The target is a STAS domain-containing protein from Acetobacteraceae.

Target sequence: MAEAVQGGSPLISLPQRLDTSAAAELKALLLEETGAAEGAVPLLDASEVDYVGGLCLQLLLASGLKVGPCSEKAAEAFALFGVQQQLLEAMDEKESRHDG

Starting antibody Fv, numbered sequentially along each chain: VH: QVQLVQSGAEVKKPGSSVKVSCKASGGTSEQYAISWVRQAPGQGLEWMGGIYFDDGFTNYAQKFQGRVTITADESTSTAYMELSSLRSEDTAVYYCARATLKIPFFAFWGQGTLVTVSS VL: DIVMTQSPDSLAVSLGERATINCKSSQSLLDSYSQKNFLAWYQQKPGQPPKLLIYWASTRASGVPDRFSGSGSGTDFTLTISSLQAEDVAVYYCQQTYSLPHTFGQGTKVEIK

All structures and binding outcomes here are computed by a model, not measured.

The first round makes the swap VL D31L in CDR-L1, where the aspartate only grazes the target's Gln84. Computed binding goes up sharply, and the variant becomes the current lead. Leucine packs against target Gln84, Leu88 and Glu89. Nearby, the backbone of VL Ser32 gains a hydrogen bond to Glu89, and VH Lys102 settles against target Glu76, although VL Gln27 loses its bond to target Gln85. A nonpolar side chain probably suits Leu88 better, and removing a negative charge near Glu89 may also help.

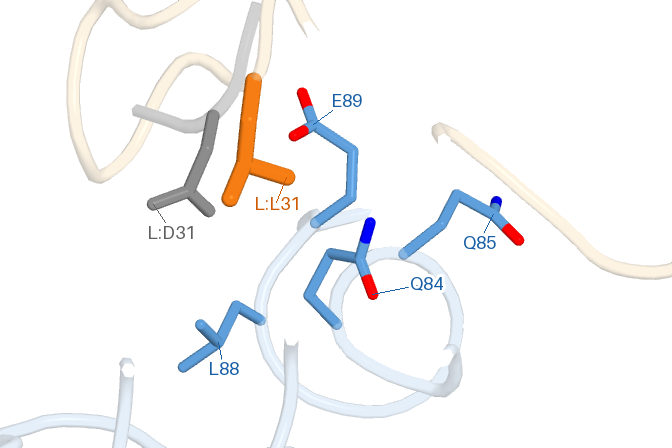
VL D31L beside target Gln84, Gln85, Leu88 and Glu89, with the old side chain gray, the new one orange and target residues blue. These views use one predicted model apiece and draw its polar contacts as dashes; the text follows the consensus of the predictions, so the two can differ.

Next comes VL Y33M. The tyrosine lies against target Cys70, Ala75 and Leu88 and hydrogen-bonds to the Cys70 backbone. Predicted binding is much weaker, so tyrosine stays. Methionine barely reaches those residues, and VL Leu31 and Ser32 lose their hold on target Glu89. The broad ring and its hydroxyl appear to anchor the loop in a way that a flexible thioether cannot.

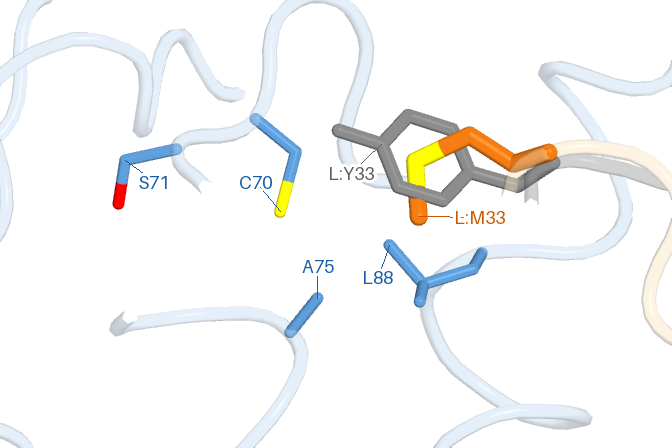
VL Y33M with target Cys70, Ser71, Ala75 and Leu88.

In CDR-H2, VH D55F replaces an aspartate that touches target Gly54 and hydrogen-bonds to the backbone at Gly54 and Leu55. The swap is predicted to impair binding and is dropped. Phenylalanine still rests on Gly54 but makes no hydrogen bonds, and VH Lys102 loses its packing on target Glu76. Exposed backbone amides are natural partners for a carboxylate, which likely explains the preference.

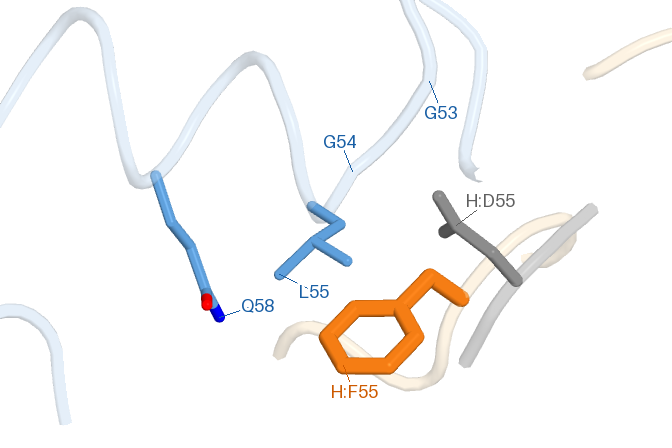
VH D55F with target Gly53, Gly54, Leu55 and Gln58.

VL F38M alters a CDR-L1 ring that packs on target Ala79 and Gln84. This variant ranks lower, and the lead keeps phenylalanine. Methionine only brushes the same residues, while the salt bridge between VH Lys102 and target Glu76 disappears. Hydrophobicity alone seems insufficient here, and the ring's shape probably matters.

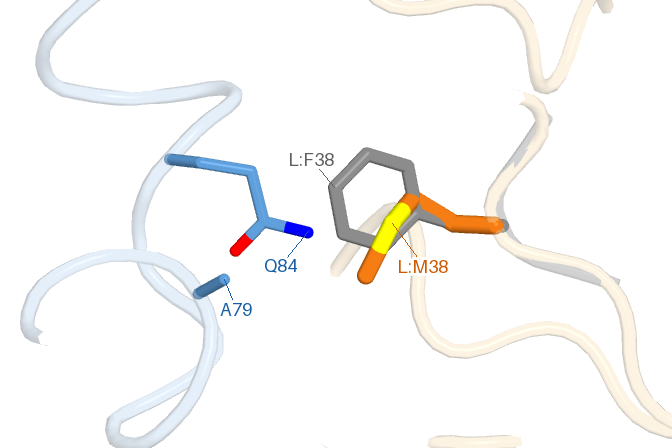
VL F38M with target Ala79 and Gln84.

The fifth round tries VL L31F, at the leucine that contacts target Gln84, Leu88 and Glu89. Computed binding goes down steeply, and leucine is retained. The ring keeps Gln84 and Leu88 but trades Glu89 for target Ala75. Farther away, VH Tyr52 loses a bond to the backbone of target Phe81, and VH Lys102 parts from Glu76. The bulkier side chain may shift the whole antibody on the target.

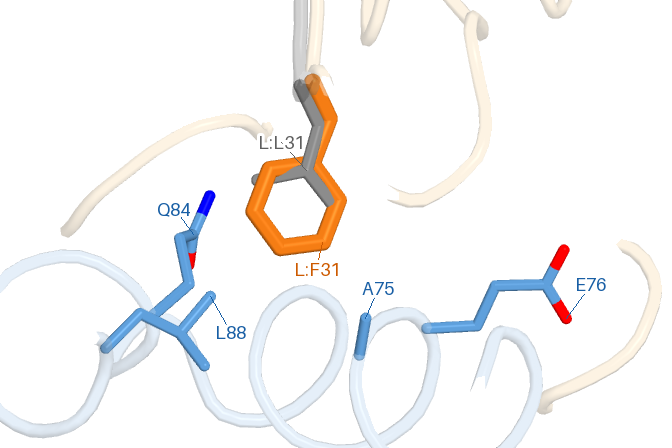
VL L31F with target Ala75, Glu76, Gln84 and Leu88, the old binder overlaid on the new pose.

VH T100F changes a CDR-H3 threonine in marginal contact with target Leu80. It is predicted to destabilize the complex severely and is discarded. The model finds no reliable binding arrangement, so there are no new contacts to interpret. The ring may crowd the interface or distort the loop: a lightly touching residue need not have spare room around it.

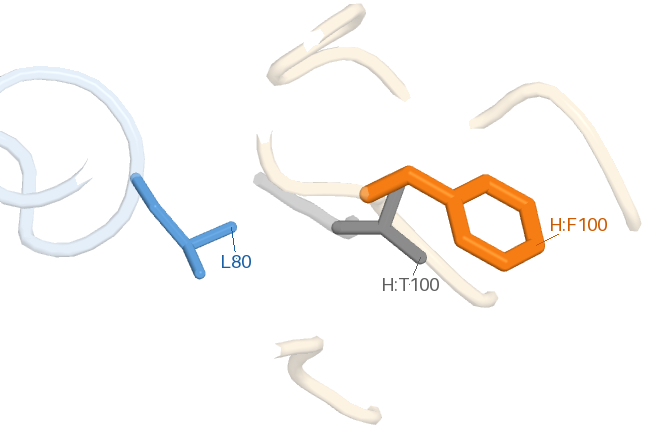
VH T100F with target Leu80.

The following swap, VH Y52S, removes a CDR-H2 ring that packs on target Leu80 and Phe81, along with a hydroxyl that bonds to their backbone. Predicted binding is essentially unchanged, and the lead remains as it is. Serine still touches Phe81, and VH Asp55 picks up a hydrogen bond to target Thr20. Either that compensates, or tyrosine contributes less than its contacts suggest.

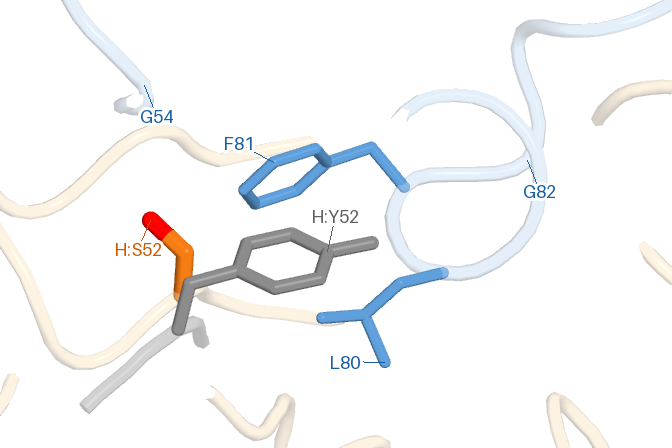
VH Y52S with target Gly54, Leu80, Phe81 and Gly82.

Round eight combines VH Y52M with VL Y98N/S99N. VH Tyr52 sits on target Leu80 and Phe81 as before. In CDR-L3, Tyr98 packs on target Gln85 and bonds through its backbone to Gln84, while Ser99 skims Gln85. The combination is predicted to improve binding and becomes the current lead. Met52 preserves the packing on Leu80 and Phe81 without the hydrogen bonds, Asn98 hydrogen-bonds to Gln85, and Asn99 packs against it. Methionine plausibly suits the nonpolar patch and amides the glutamine, but no single swap can be credited.

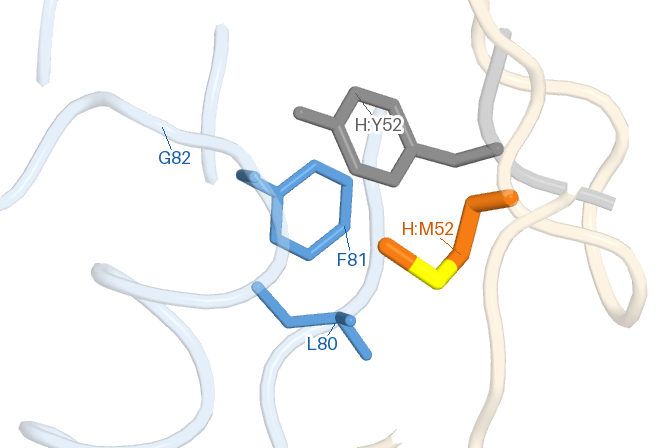
VH Y52M with target Leu80, Phe81 and Gly82.

VH Q31R lengthens a CDR-H1 residue that packs on target Tyr51 and Leu80 and bonds to the Val52 backbone. Computed binding goes up, and arginine is carried forward. It keeps the Val52 bond and the Tyr51 packing, adds a hydrogen bond to Tyr51, and contacts target Phe81 instead of Leu80. Its long chain and flat guanidinium group probably allow it to donate hydrogen bonds while lying against aromatic rings.

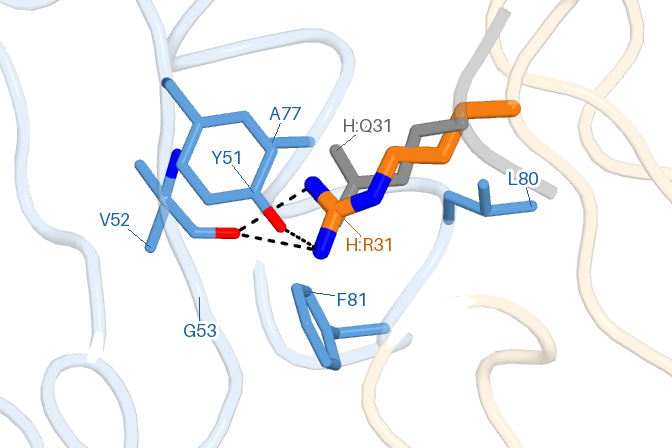
VH Q31R with target Tyr51, Val52, Gly53, Ala77, Leu80 and Phe81.

VL S32R replaces a serine that bonds to target Glu89 through both its backbone and its side chain. The variant ranks about level with the lead and is not adopted. Arginine keeps the backbone bond and packs on Glu89, which VL Leu31 and Tyr33 now also contact. No salt bridge appears, however, and the gains may merely offset the lost hydroxyl bond.

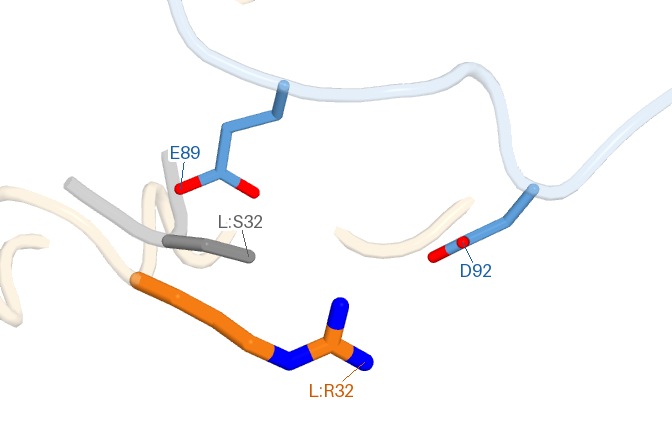
VL S32R with target Glu89 and Asp92.

The eleventh round introduces VL A61E/N99K/H102R. Ala61 in CDR-L2 has no lasting target contact, Asn99 now only grazes target Gly82 and Gln85, and His102 brushes Gly82. Computed binding hardly moves, so none is kept. Glu61 remains out of contact, Lys99 packs on Gln85, and Arg102 bonds to the backbone of target Leu80. The contacts do not explain why these additions bring no net gain.

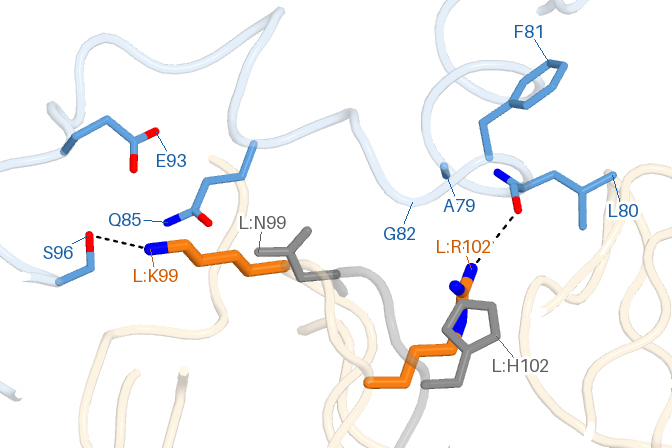
VL N99K/H102R with target Ala79, Leu80, Phe81, Gly82, Gln85, Glu93 and Ser96.

VL L31D restores the starting residue, in place of a leucine that here packs on target Gln84 and Leu88. Predicted binding is weaker, and leucine stays. Aspartate scarcely touches either residue, and VH Arg31 slips off target Phe81. New hydrogen bonds from VL Gln27 to Gln85 and VL Asn98 to Gln84 apparently do not compensate, supporting the value of leucine's packing in this altered background too.

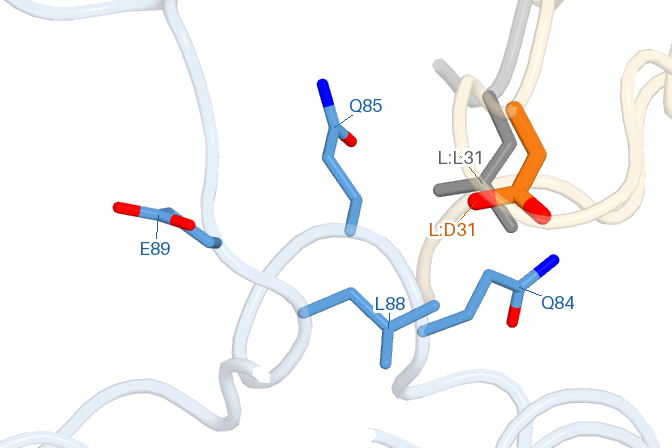
VL L31D with target Gln84, Gln85, Leu88 and Glu89.

With VH R31H, the residue exchanged is the arginine that engages target Tyr51, Val52 and Phe81. The variant ranks lower and is set aside. Histidine retains the Tyr51 packing and the Val52 backbone bond but loses the Tyr51 hydrogen bond and the Phe81 contact. Glutamine lacks these as well, which suggests that arginine's reach is what distinguishes it.

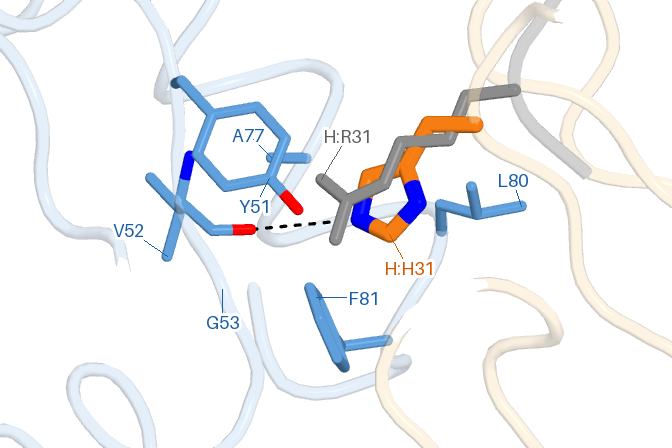
VH R31H with target Tyr51, Val52, Gly53, Ala77, Leu80 and Phe81.

VH R31F/D55K is then joined with VL L100I. Beforehand, Arg31 holds target Tyr51, Val52 and Phe81, Asp55 bonds to the Gly54 backbone, and Leu100 covers target Gly82. Together the swaps are predicted to impair binding heavily, and all are dropped. No dependable pose emerges. Phenylalanine cannot donate arginine's hydrogen bonds and lysine cannot accept aspartate's, but the loss cannot be assigned to any one change.

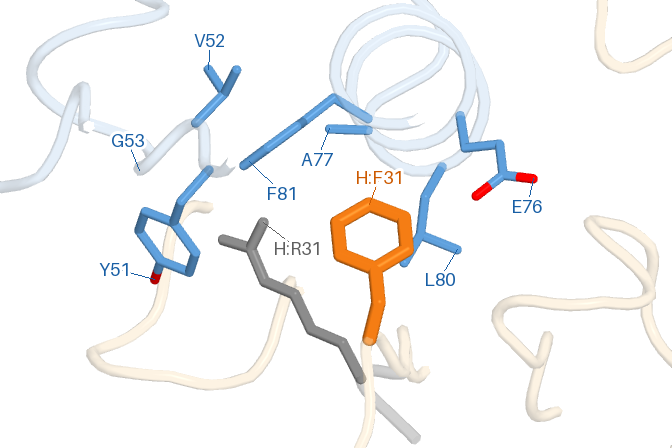
VH R31F, overlaid on the earlier design's pose, with target Tyr51, Val52, Gly53, Glu76, Ala77, Leu80 and Phe81.

Round fifteen pairs VH L101A with VL N99K/H102R. Leu101 in CDR-H3 packs on target Glu76, Ala77 and Leu80, while Asn99 and His102 lightly touch target Gly82, and Asn99 also Gln85. Predicted binding holds steady, leaving the lead unchanged. Alanine gives up most of that packing, Lys99 makes only faint contact, and Arg102 again bonds to the Leu80 backbone. Leu101 may be dispensable, or the VL swaps may mask its loss.

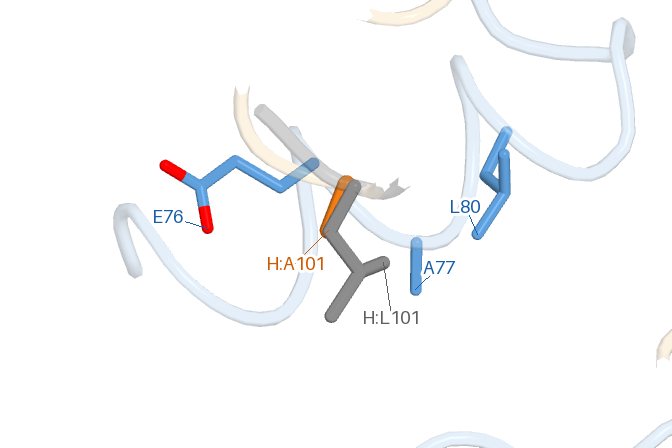
VH L101A with target Glu76, Ala77 and Leu80.

The best design overall is the lead from round nine, carrying VH Q31R/Y52M and VL D31L/Y98N/S99N. Its interface is modelled with confidence, and its predicted binding is much stronger than that of the starting antibody.

Final sequence: VH: QVQLVQSGAEVKKPGSSVKVSCKASGGTSERYAISWVRQAPGQGLEWMGGIMFDDGFTNYAQKFQGRVTITADESTSTAYMELSSLRSEDTAVYYCARATLKIPFFAFWGQGTLVTVSS VL: DIVMTQSPDSLAVSLGERATINCKSSQSLLLSYSQKNFLAWYQQKPGQPPKLLIYWASTRASGVPDRFSGSGSGTDFTLTISSLQAEDVAVYYCQQTNNLPHTFGQGTKVEIK

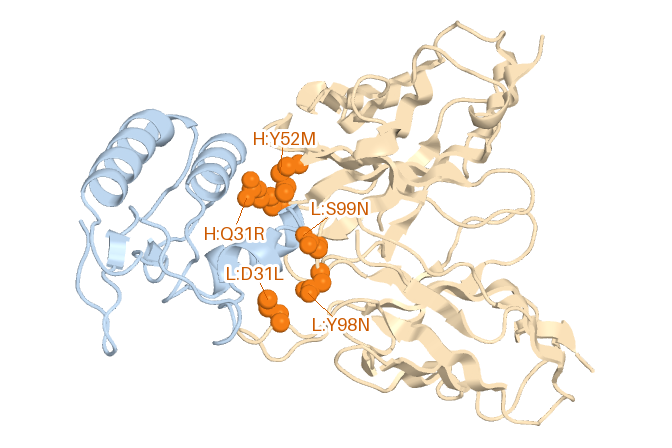
The final complex, with the target pale blue, the binder pale orange and side chains that differ from the start as orange spheres.

For this target, the predictions favor a well-fitted CDR-L1: a medium-sized aliphatic residue, leucine, at VL 31 against target Gln84 and Leu88, tyrosine at VL 33 reaching the Cys70 backbone, and phenylalanine at VL 38 over Ala79. In VH, they favor a long hydrogen-bond donor, arginine, at 31 beside target Tyr51 and Phe81, and an acceptor, aspartate, at 55 facing the Gly54 backbone. Methionine at VH 52 on target Leu80 and Phe81, and asparagines at VL 98 and 99 near Gln85, are supported only as a set. The VH Lys102 contact with target Glu76 seems worth preserving, since several lower-ranking variants lose it.

The predictions argue against phenylalanine at VL 31, VH 55 or VH 100, aspartate at VL 31, histidine at VH 31, and methionine in place of the CDR-L1 aromatics. Added positive charge at VL 32, 99 and 102 brings no computed benefit in the variants tried.